Target: LprI family lysozyme inhibitor protein from Serratia (possibly one domain of it): MKKYILIVLFFSPFAFCESFCDDINNSNQVYLCSKEKKNVADSKLNEQYELLISKIKSVYSSHGDLRDTYLNKVKVSQRVWIKFRDSNCEVYAFQIDKVSQAYETTINQCVVEMSDKRTEELAKIINSI

Starting nanobody: DVQLVESGGGLVQPGGSLRLSCAYSGSIIRIFRMDWYRQAPGKERELVAGIWIGLVSNADSTNYADSVKGRFTISRDSAKNTVYLQMNSLKPEDTAVYYCNAFAVVRGALGDYWGQGTQVTVSS

Structure prediction before any mutation:
């Protein structure tokens, strides 16, 4: 089973992604890497959130009132968390000039680190239900 | 006004070990990434190891050139403003000048900064 997953045949796209952020030659590449990492982290967070939504719908399929209540609490929690994340990242970037590329790079790194932790938290919730 | 100072180079026999240090100082607001590069005579400078320094979490992310993977380890001590390169199982082909590099924010601008290098010689 594992042998025919074509692990050897697919390393080419994976190698390209690894080298993008592993071989930094100038400061503009640090900025571009921060944007790409943010896009990836946002995508992973959204995917994990949808998995949680799907898990609740599946587990509570026979208990519609409980299902709807749980879904609403999760949706509200996520919206409040996103507002917190964005405000918190402005604190981390505060000392940097807002018009600079370094400001956006700092925001992006903060968003990545916070979003990755939230993705892990949502995964733990999924595993608990 | 940013200084990177490498130390720990020297002459060592094949199979031996060295630990390089890169002490950084200056008016640094943030460091995003630090690297070790090396350059052998007549060759281009090549990345040896890099570390993405965490901002919110303490989780750094490291990467290595294939030629040193499993033998070299990059690490940092933020209390000492120092990044290390532990080099084990050294080979003659590791002979080079090793440079520390940082991508950091000074006065709101993201720049790249280099040390002056430290010589590592692996020879019988």
């Amino acid at each position: 089973m594992k042998k025919y997953i074509l692990i050897v045949l697919f390393f080419s796209p994976f190698a390209f992604c690894e080298s993008f952020c592993d071989d930094i030659n100038n400061s503009n590449q640090v900025y571009l890497c921060s944007k790409e990492k943010k896009n990836v982290a946002d995508s992973k967070l959204n995917e994990q959130y949808e998995l949680l939504i799907s898990k609740i719908k599946s587990v509570y399929s026979s208990h519609g009132d409980l299902r709807d209540t749980y879904l609403n609490k999760v949706k509200v929690s996520q919206r409040v968390w996103i507002k917190f994340r964005d405000s918190n990242c402005e604190v981390y970037a505060f000392q940097i000039d807002k018009v600079s590329q370094a400001y956006e790079t700092t925001i992006n790194q903060c968003v990545v680190e916070m979003s990755d932790k939230r993705t892990e938290e949502l995964a733990k919730i999924i595993n608990s239900i | 006004d940013v200084q990177l100072v490498e130390s720990g180079g020297g002459l060592v026999q094949p199979g031996g070990s060295l630990r390089l240090s890169c002490a950084y100082s200056g008016s640094i607001i943030r460091i995003f990434r630090m690297d070790w590069y090396r350059q052998a005579p007549g060759k281009e400078r090549e990345l040896v190891a890099g570390i993405w320094i965490g901002l919110v979490s303490n989780a750094d992310s490291t990467n290595y050139a294939d030629s040193v993977k499993g033998r070299f380890t990059i690490s940092r001590d933020s209390a000492k403003n120092t990044v290390y390169l532990q080099m084990n199982s050294l080979k003659p082909e590791d002979t080079a000048v090793y440079y520390c590099n940082a991508f950091a924010v000074v006065r709101g601008a993201l720049g790249d900064y280099w040390g002056q290098g430290t010589q590592v010689t692996v020879s019988s």

Wherever this page speaks of an effect on binding, it means a computational prediction, and the structures too are modelled, not measured.

## Phe103Leu

The first mutant replaces Phe103, in CDR3 of the nanobody, with leucine (residues are counted straight along each chain, not by an antibody scheme). It is predicted to destabilize the complex by a large margin, so the starting design remains the running best. In that design Phe103 lies against the target's Ile24, Asn25 and Asn26, in a loop, and Ser27 and Val30, in the adjoining helix. No reliable pose emerges for the mutant. Leucine is also hydrophobic, so the likely loss is the flat, aromatic surface of phenylalanine.

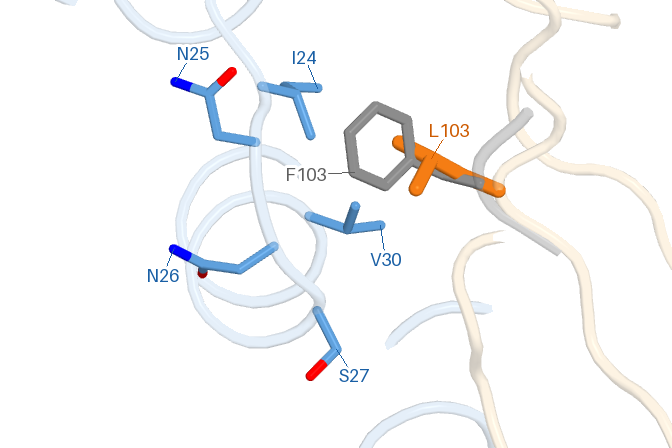
Phe103Leu in close-up, with the old side chain in gray, the new one in orange and target residues Ile24, Asn25, Asn26, Ser27 and Val30 in blue. Each close-up shows one of several predicted models, with close polar atoms joined by dashes; a bond that most other predictions lack is treated as absent in the text.

## Arg33Ile

This mutant swaps Arg33, in CDR1, for isoleucine. It is expected to be a weaker binder than the running best and is not kept. The arginine side chain hydrogen-bonds to the backbone of the target's Asp22 and rests against Ile24. With isoleucine the nanobody adopts a different pose, in which residue 33 touches the target's Lys75 instead. A plausible reason is that isoleucine has no polar group with which to replace arginine's hydrogen bond.

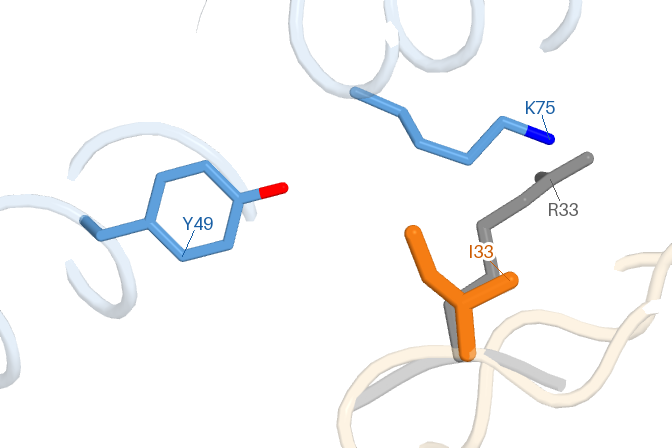
Arg33Ile in close-up, with the old binder laid onto the new pose and target residues Tyr49 and Lys75 drawn.

## Ile29Arg and Leu55Ile

Two mutations arrive together here: Ile29Arg in CDR1 and Leu55Ile in CDR2. The pair is predicted to destabilize the complex strongly, and the running best does not change. Before the swap, Ile29 sits against the target's Ile96, while Leu55 contacts Tyr92, Gln109 and Cys110 and hydrogen-bonds to Glu113 through its own backbone. The mutant yields no dependable pose. Placing a charged arginine against a hydrophobic isoleucine may be costly, but the two mutations are not separated, so neither can be blamed alone.

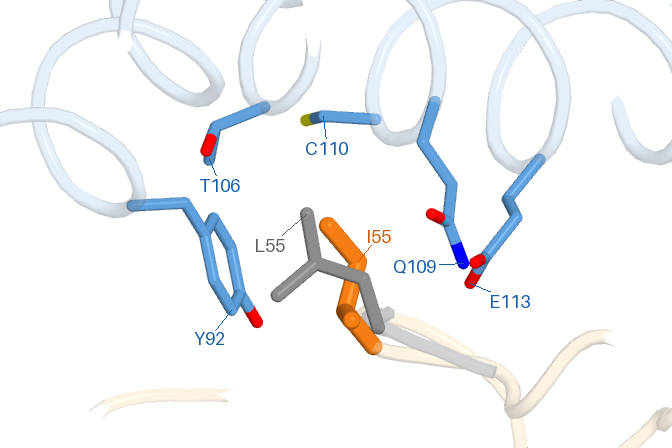
Leu55Ile in close-up, with target residues Tyr92, Thr106, Gln109, Cys110 and Glu113.

## Phe103Tyr

Position 103 in CDR3 changes again, this time from phenylalanine to tyrosine. This mutant is expected to be a stronger binder and becomes the running best. Tyr103 keeps every contact of the old ring, with Ile24, Asn25, Asn26, Ser27 and Val30 of the target, and its side chain adds a hydrogen bond to the backbone of Asn26. The gain probably comes from keeping the aromatic ring while giving it a polar hydroxyl.

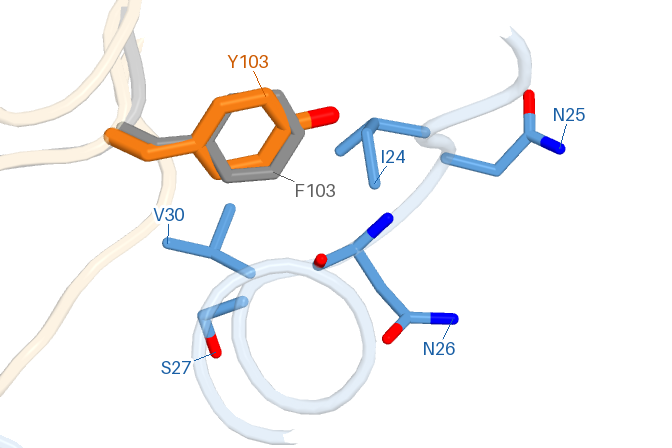
Phe103Tyr in close-up, with target residues Ile24, Asn25, Asn26, Ser27 and Val30.

## Ala104Leu and Ala109Glu

Both mutations fall in CDR3: Ala104 becomes leucine and Ala109 becomes glutamate. Together they are predicted to stabilize the complex, and both are carried forward in the new running best. Neither alanine has a steady contact with the target, and neither replacement gains one. The contacts therefore do not explain the improvement, nor do they show which mutation matters.

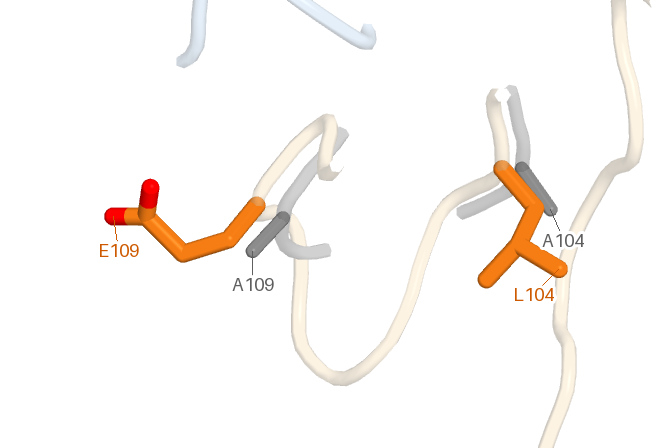
Ala104Leu and Ala109Glu in close-up, with no target residue near enough to be drawn.

## Arg33Met and Asp112Tyr

Here Arg33Met in CDR1 is combined with Asp112Tyr in CDR3. The mutant is expected to be a much weaker binder, and the running best stands. Arg33 lies against the target's Ile24, and Asp112 only grazes Asn25 and Asn26. No trustworthy pose is found for the double mutant. Losing arginine's positive charge may contribute, as methionine is uncharged, but the effect of Asp112Tyr cannot be told apart from it.

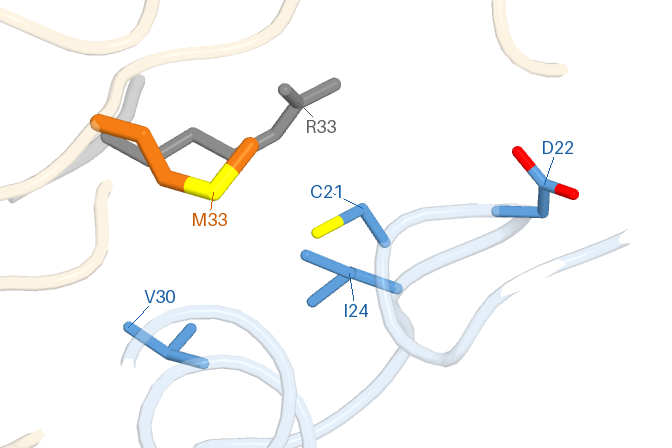
Arg33Met in close-up, with target residues Cys21, Asp22, Ile24 and Val30.

## Phe32Ile

Phe32, in CDR1, becomes isoleucine. The mutation is predicted to destabilize the complex, and it is dropped. Phe32 touches Val30, Thr105 and Thr106 on the target's helices; Ile32 keeps the first two and loses Thr106. Nearby binder residues partly fill in, as Arg30 contacts and hydrogen-bonds to Thr106 and Leu55 also reaches it. Even so, the prediction falls, perhaps because isoleucine is smaller and lacks the aromatic ring.

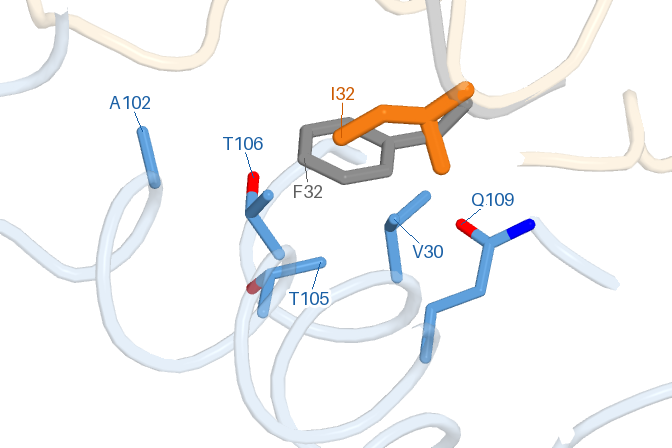
Phe32Ile in close-up, with target residues Val30, Ala102, Thr105, Thr106 and Gln109.

## Gly108Ser

In CDR3, Gly108 is exchanged for serine. The result is expected to be a stronger binder and replaces the running best. Gly108 has only its backbone to offer, which hydrogen-bonds to the target's Ser100. In the mutant that bond gives way to one from the serine side chain to the backbone of Asp97, and the serine also rests against Asp97. A small polar side chain appears to suit this loop of the target better than none.

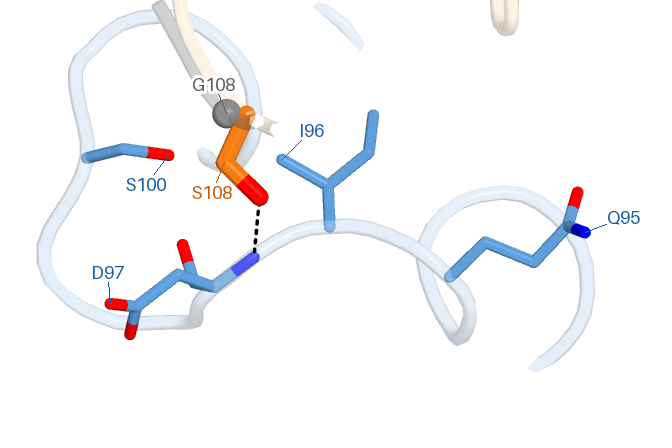
Gly108Ser in close-up, with target residues Gln95, Ile96, Asp97 and Ser100.

## Arg33Trp

Arg33 in CDR1 is now replaced by tryptophan. This is predicted to destabilize the complex severely, and the running best keeps its arginine. There, the Arg33 side chain hydrogen-bonds to the backbone of the target's Cys21 and lies along Ile24. The tryptophan mutant gives no convincing pose. Tryptophan is bulky and uncharged, so it is probably a poor stand-in for arginine here.

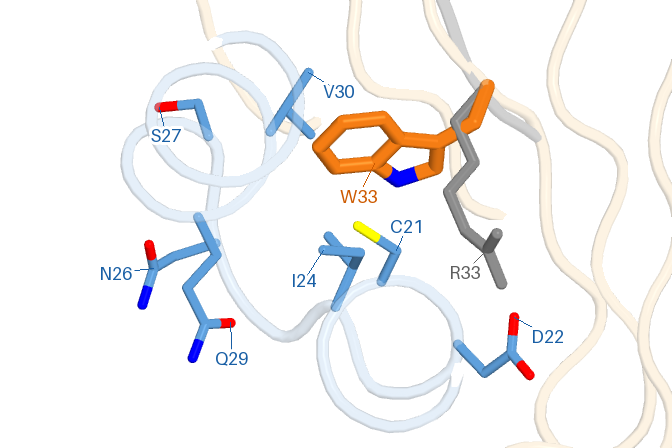
Arg33Trp in close-up, with the variant laid onto the earlier design's pose and target residues Cys21, Asp22, Ile24, Asn26, Ser27, Gln29 and Val30.

## Tyr103Asn

Tyr103, the CDR3 residue gained earlier, becomes asparagine. The mutant is expected to be a weaker binder and is set aside. Tyr103 contacts Ile24, Asn25, Asn26, Ser27 and Val30 of the target, and its side chain hydrogen-bonds to the backbones of Ile24 and Asn26. Asn103 retains only the contact with Val30, and the binder's Trp52 loses its contact with Cys21. Asparagine is polar but small and not aromatic, which likely leaves much of this surface uncovered.

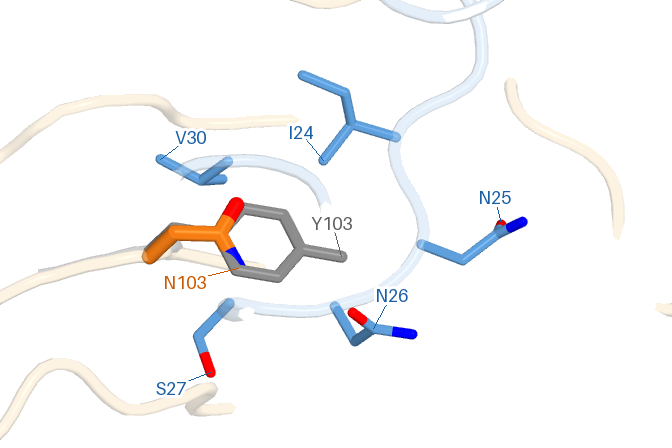
Tyr103Asn in close-up, with target residues Ile24, Asn25, Asn26, Ser27 and Val30.

## Tyr103Met and Ser108Arg

Two CDR3 mutations are made at once, Tyr103Met and Ser108Arg. The pair is predicted to destabilize the complex by a wide margin, and neither is kept. Met103 still touches Ile24, Asn25, Asn26 and Val30 of the target but loses Ser27 and both hydrogen bonds. Arg108 forms a salt bridge with Asp97, and its backbone hydrogen-bonds to Ser100. Asp112 also gains contacts with Asn26 and Ser27, while Trp52 loses its hydrogen bond to the backbone of Cys21. The new salt bridge evidently does not offset the losses, though the share of each mutation is unknown.

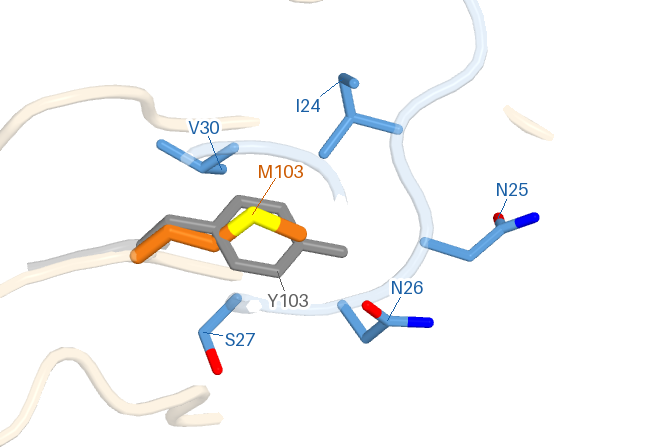
Tyr103Met in close-up, with target residues Ile24, Asn25, Asn26, Ser27 and Val30.

## Ser108Gly and Glu109Ser

This CDR3 double mutant returns position 108 to glycine and changes Glu109 to serine. It is expected to be a weaker binder, so the running best holds. Ser108 loses its side-chain hydrogen bond to the backbone of Asp97 and its contact with that residue; Gly108 goes back to a backbone hydrogen bond with Ser100. Glu109 had only brushed the target's Ala102, and Ser109 has no steady contact. Losing the serine side chain at 108 may account for part of the drop, but the mutations are not tested apart.

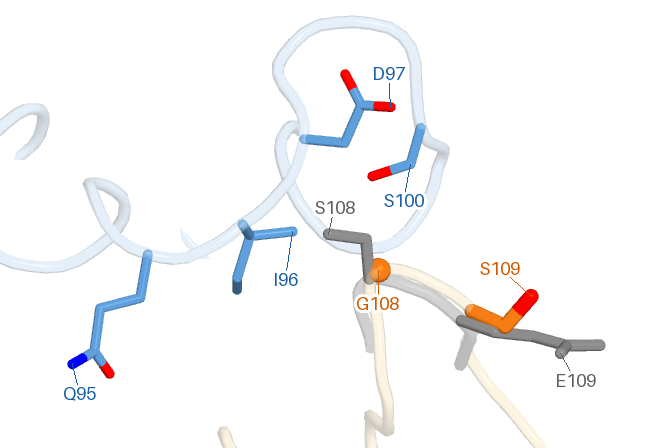
Ser108Gly and Glu109Ser in close-up, with target residues Gln95, Ile96, Asp97 and Ser100.

## Ser57Asn and Tyr103Asp

Ser57Asn in CDR2 is paired with Tyr103Asp in CDR3. The mutant is predicted to leave the stability of the complex about the same, and it is not adopted. Ser57 hydrogen-bonds to the target's Glu113 through both backbone and side chain, whereas Asn57 has no steady contact. The nanobody takes a different pose, with Asp103 forming a salt bridge to Arg79 and touching Lys75. Opposite charges may make up for lost contacts, but this is a different way of binding, not a like-for-like swap.

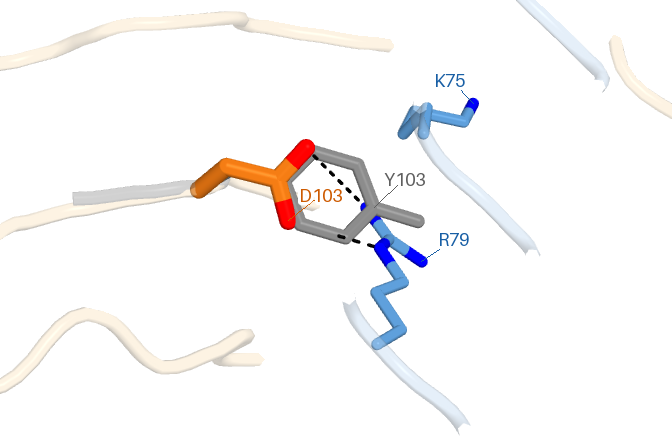
Tyr103Asp in close-up, with the old binder laid onto the new pose and target residues Lys75 and Arg79.

## Gly111Leu

Gly111, near the end of CDR3, becomes leucine. The mutant is expected to bind about as well as the running best, which is retained. Glycine only skims the target's Ser27, and leucine does no more. Elsewhere, the binder's Val105 picks up a contact with Ile96, with no clear benefit.

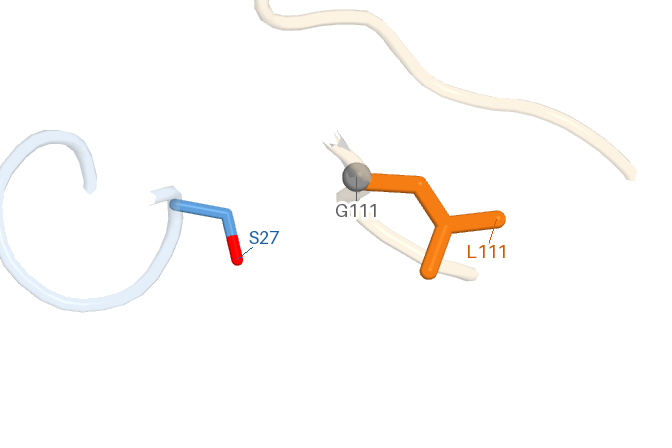
Gly111Leu in close-up, with target residue Ser27.

## Gly111Gln

The same glycine is changed to glutamine. Predicted stability is again essentially unchanged, and the mutation is not carried forward. Gln111 also meets Ser27 only lightly, and Val105 gains the same contact with Ile96. A polar side chain and a hydrophobic one thus fare alike here, as might be expected where contact is so slight.

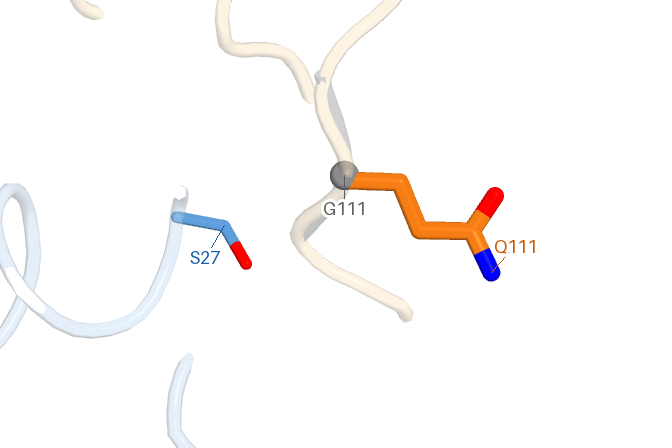
Gly111Gln in close-up, with target residue Ser27.

## The overall best design

The best design is the Gly108Ser mutant, which also carries Phe103Tyr, Ala104Leu and Ala109Glu. It is expected to be a far stronger binder than the starting nanobody.

Final nanobody: DVQLVESGGGLVQPGGSLRLSCAYSGSIIRIFRMDWYRQAPGKERELVAGIWIGLVSNADSTNYADSVKGRFTISRDSAKNTVYLQMNSLKPEDTAVYYCNAYLVVRSELGDYWGQGTQVTVSS

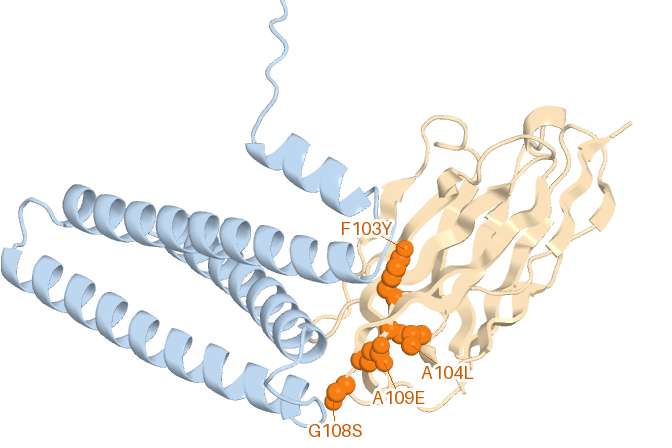
The whole final complex, with the target in pale blue, the binder in pale orange and the side chains that differ from the start as orange spheres.

## What this target wants from a binder

The predictions favor an aromatic side chain with a polar group at binder position 103, facing Ile24 to Val30 of the target. Tyrosine does better than phenylalanine, while leucine and asparagine do worse; methionine also fails, though only in a pair. Aspartate holds its ground only in a double mutant with a different pose.

Position 33 favors arginine, near Cys21, Asp22 and Ile24: isoleucine and tryptophan both weaken the prediction, as does methionine alongside a second mutation. Position 32 favors phenylalanine over isoleucine against Val30 and the threonines. At 108, small, polar serine beats glycine beside Asp97, and arginine's salt bridge does not rescue the one pair that contains it.

Leucine at 104 and glutamate at 109 help together, for reasons the contacts leave open. Position 111 tolerates change without reward. It seems wise to leave Ile29 and Leu55 alone, though they were changed only together. Trp52, Val56 and Leu110 also make contacts in the final model, but they were never varied, so their importance remains untested.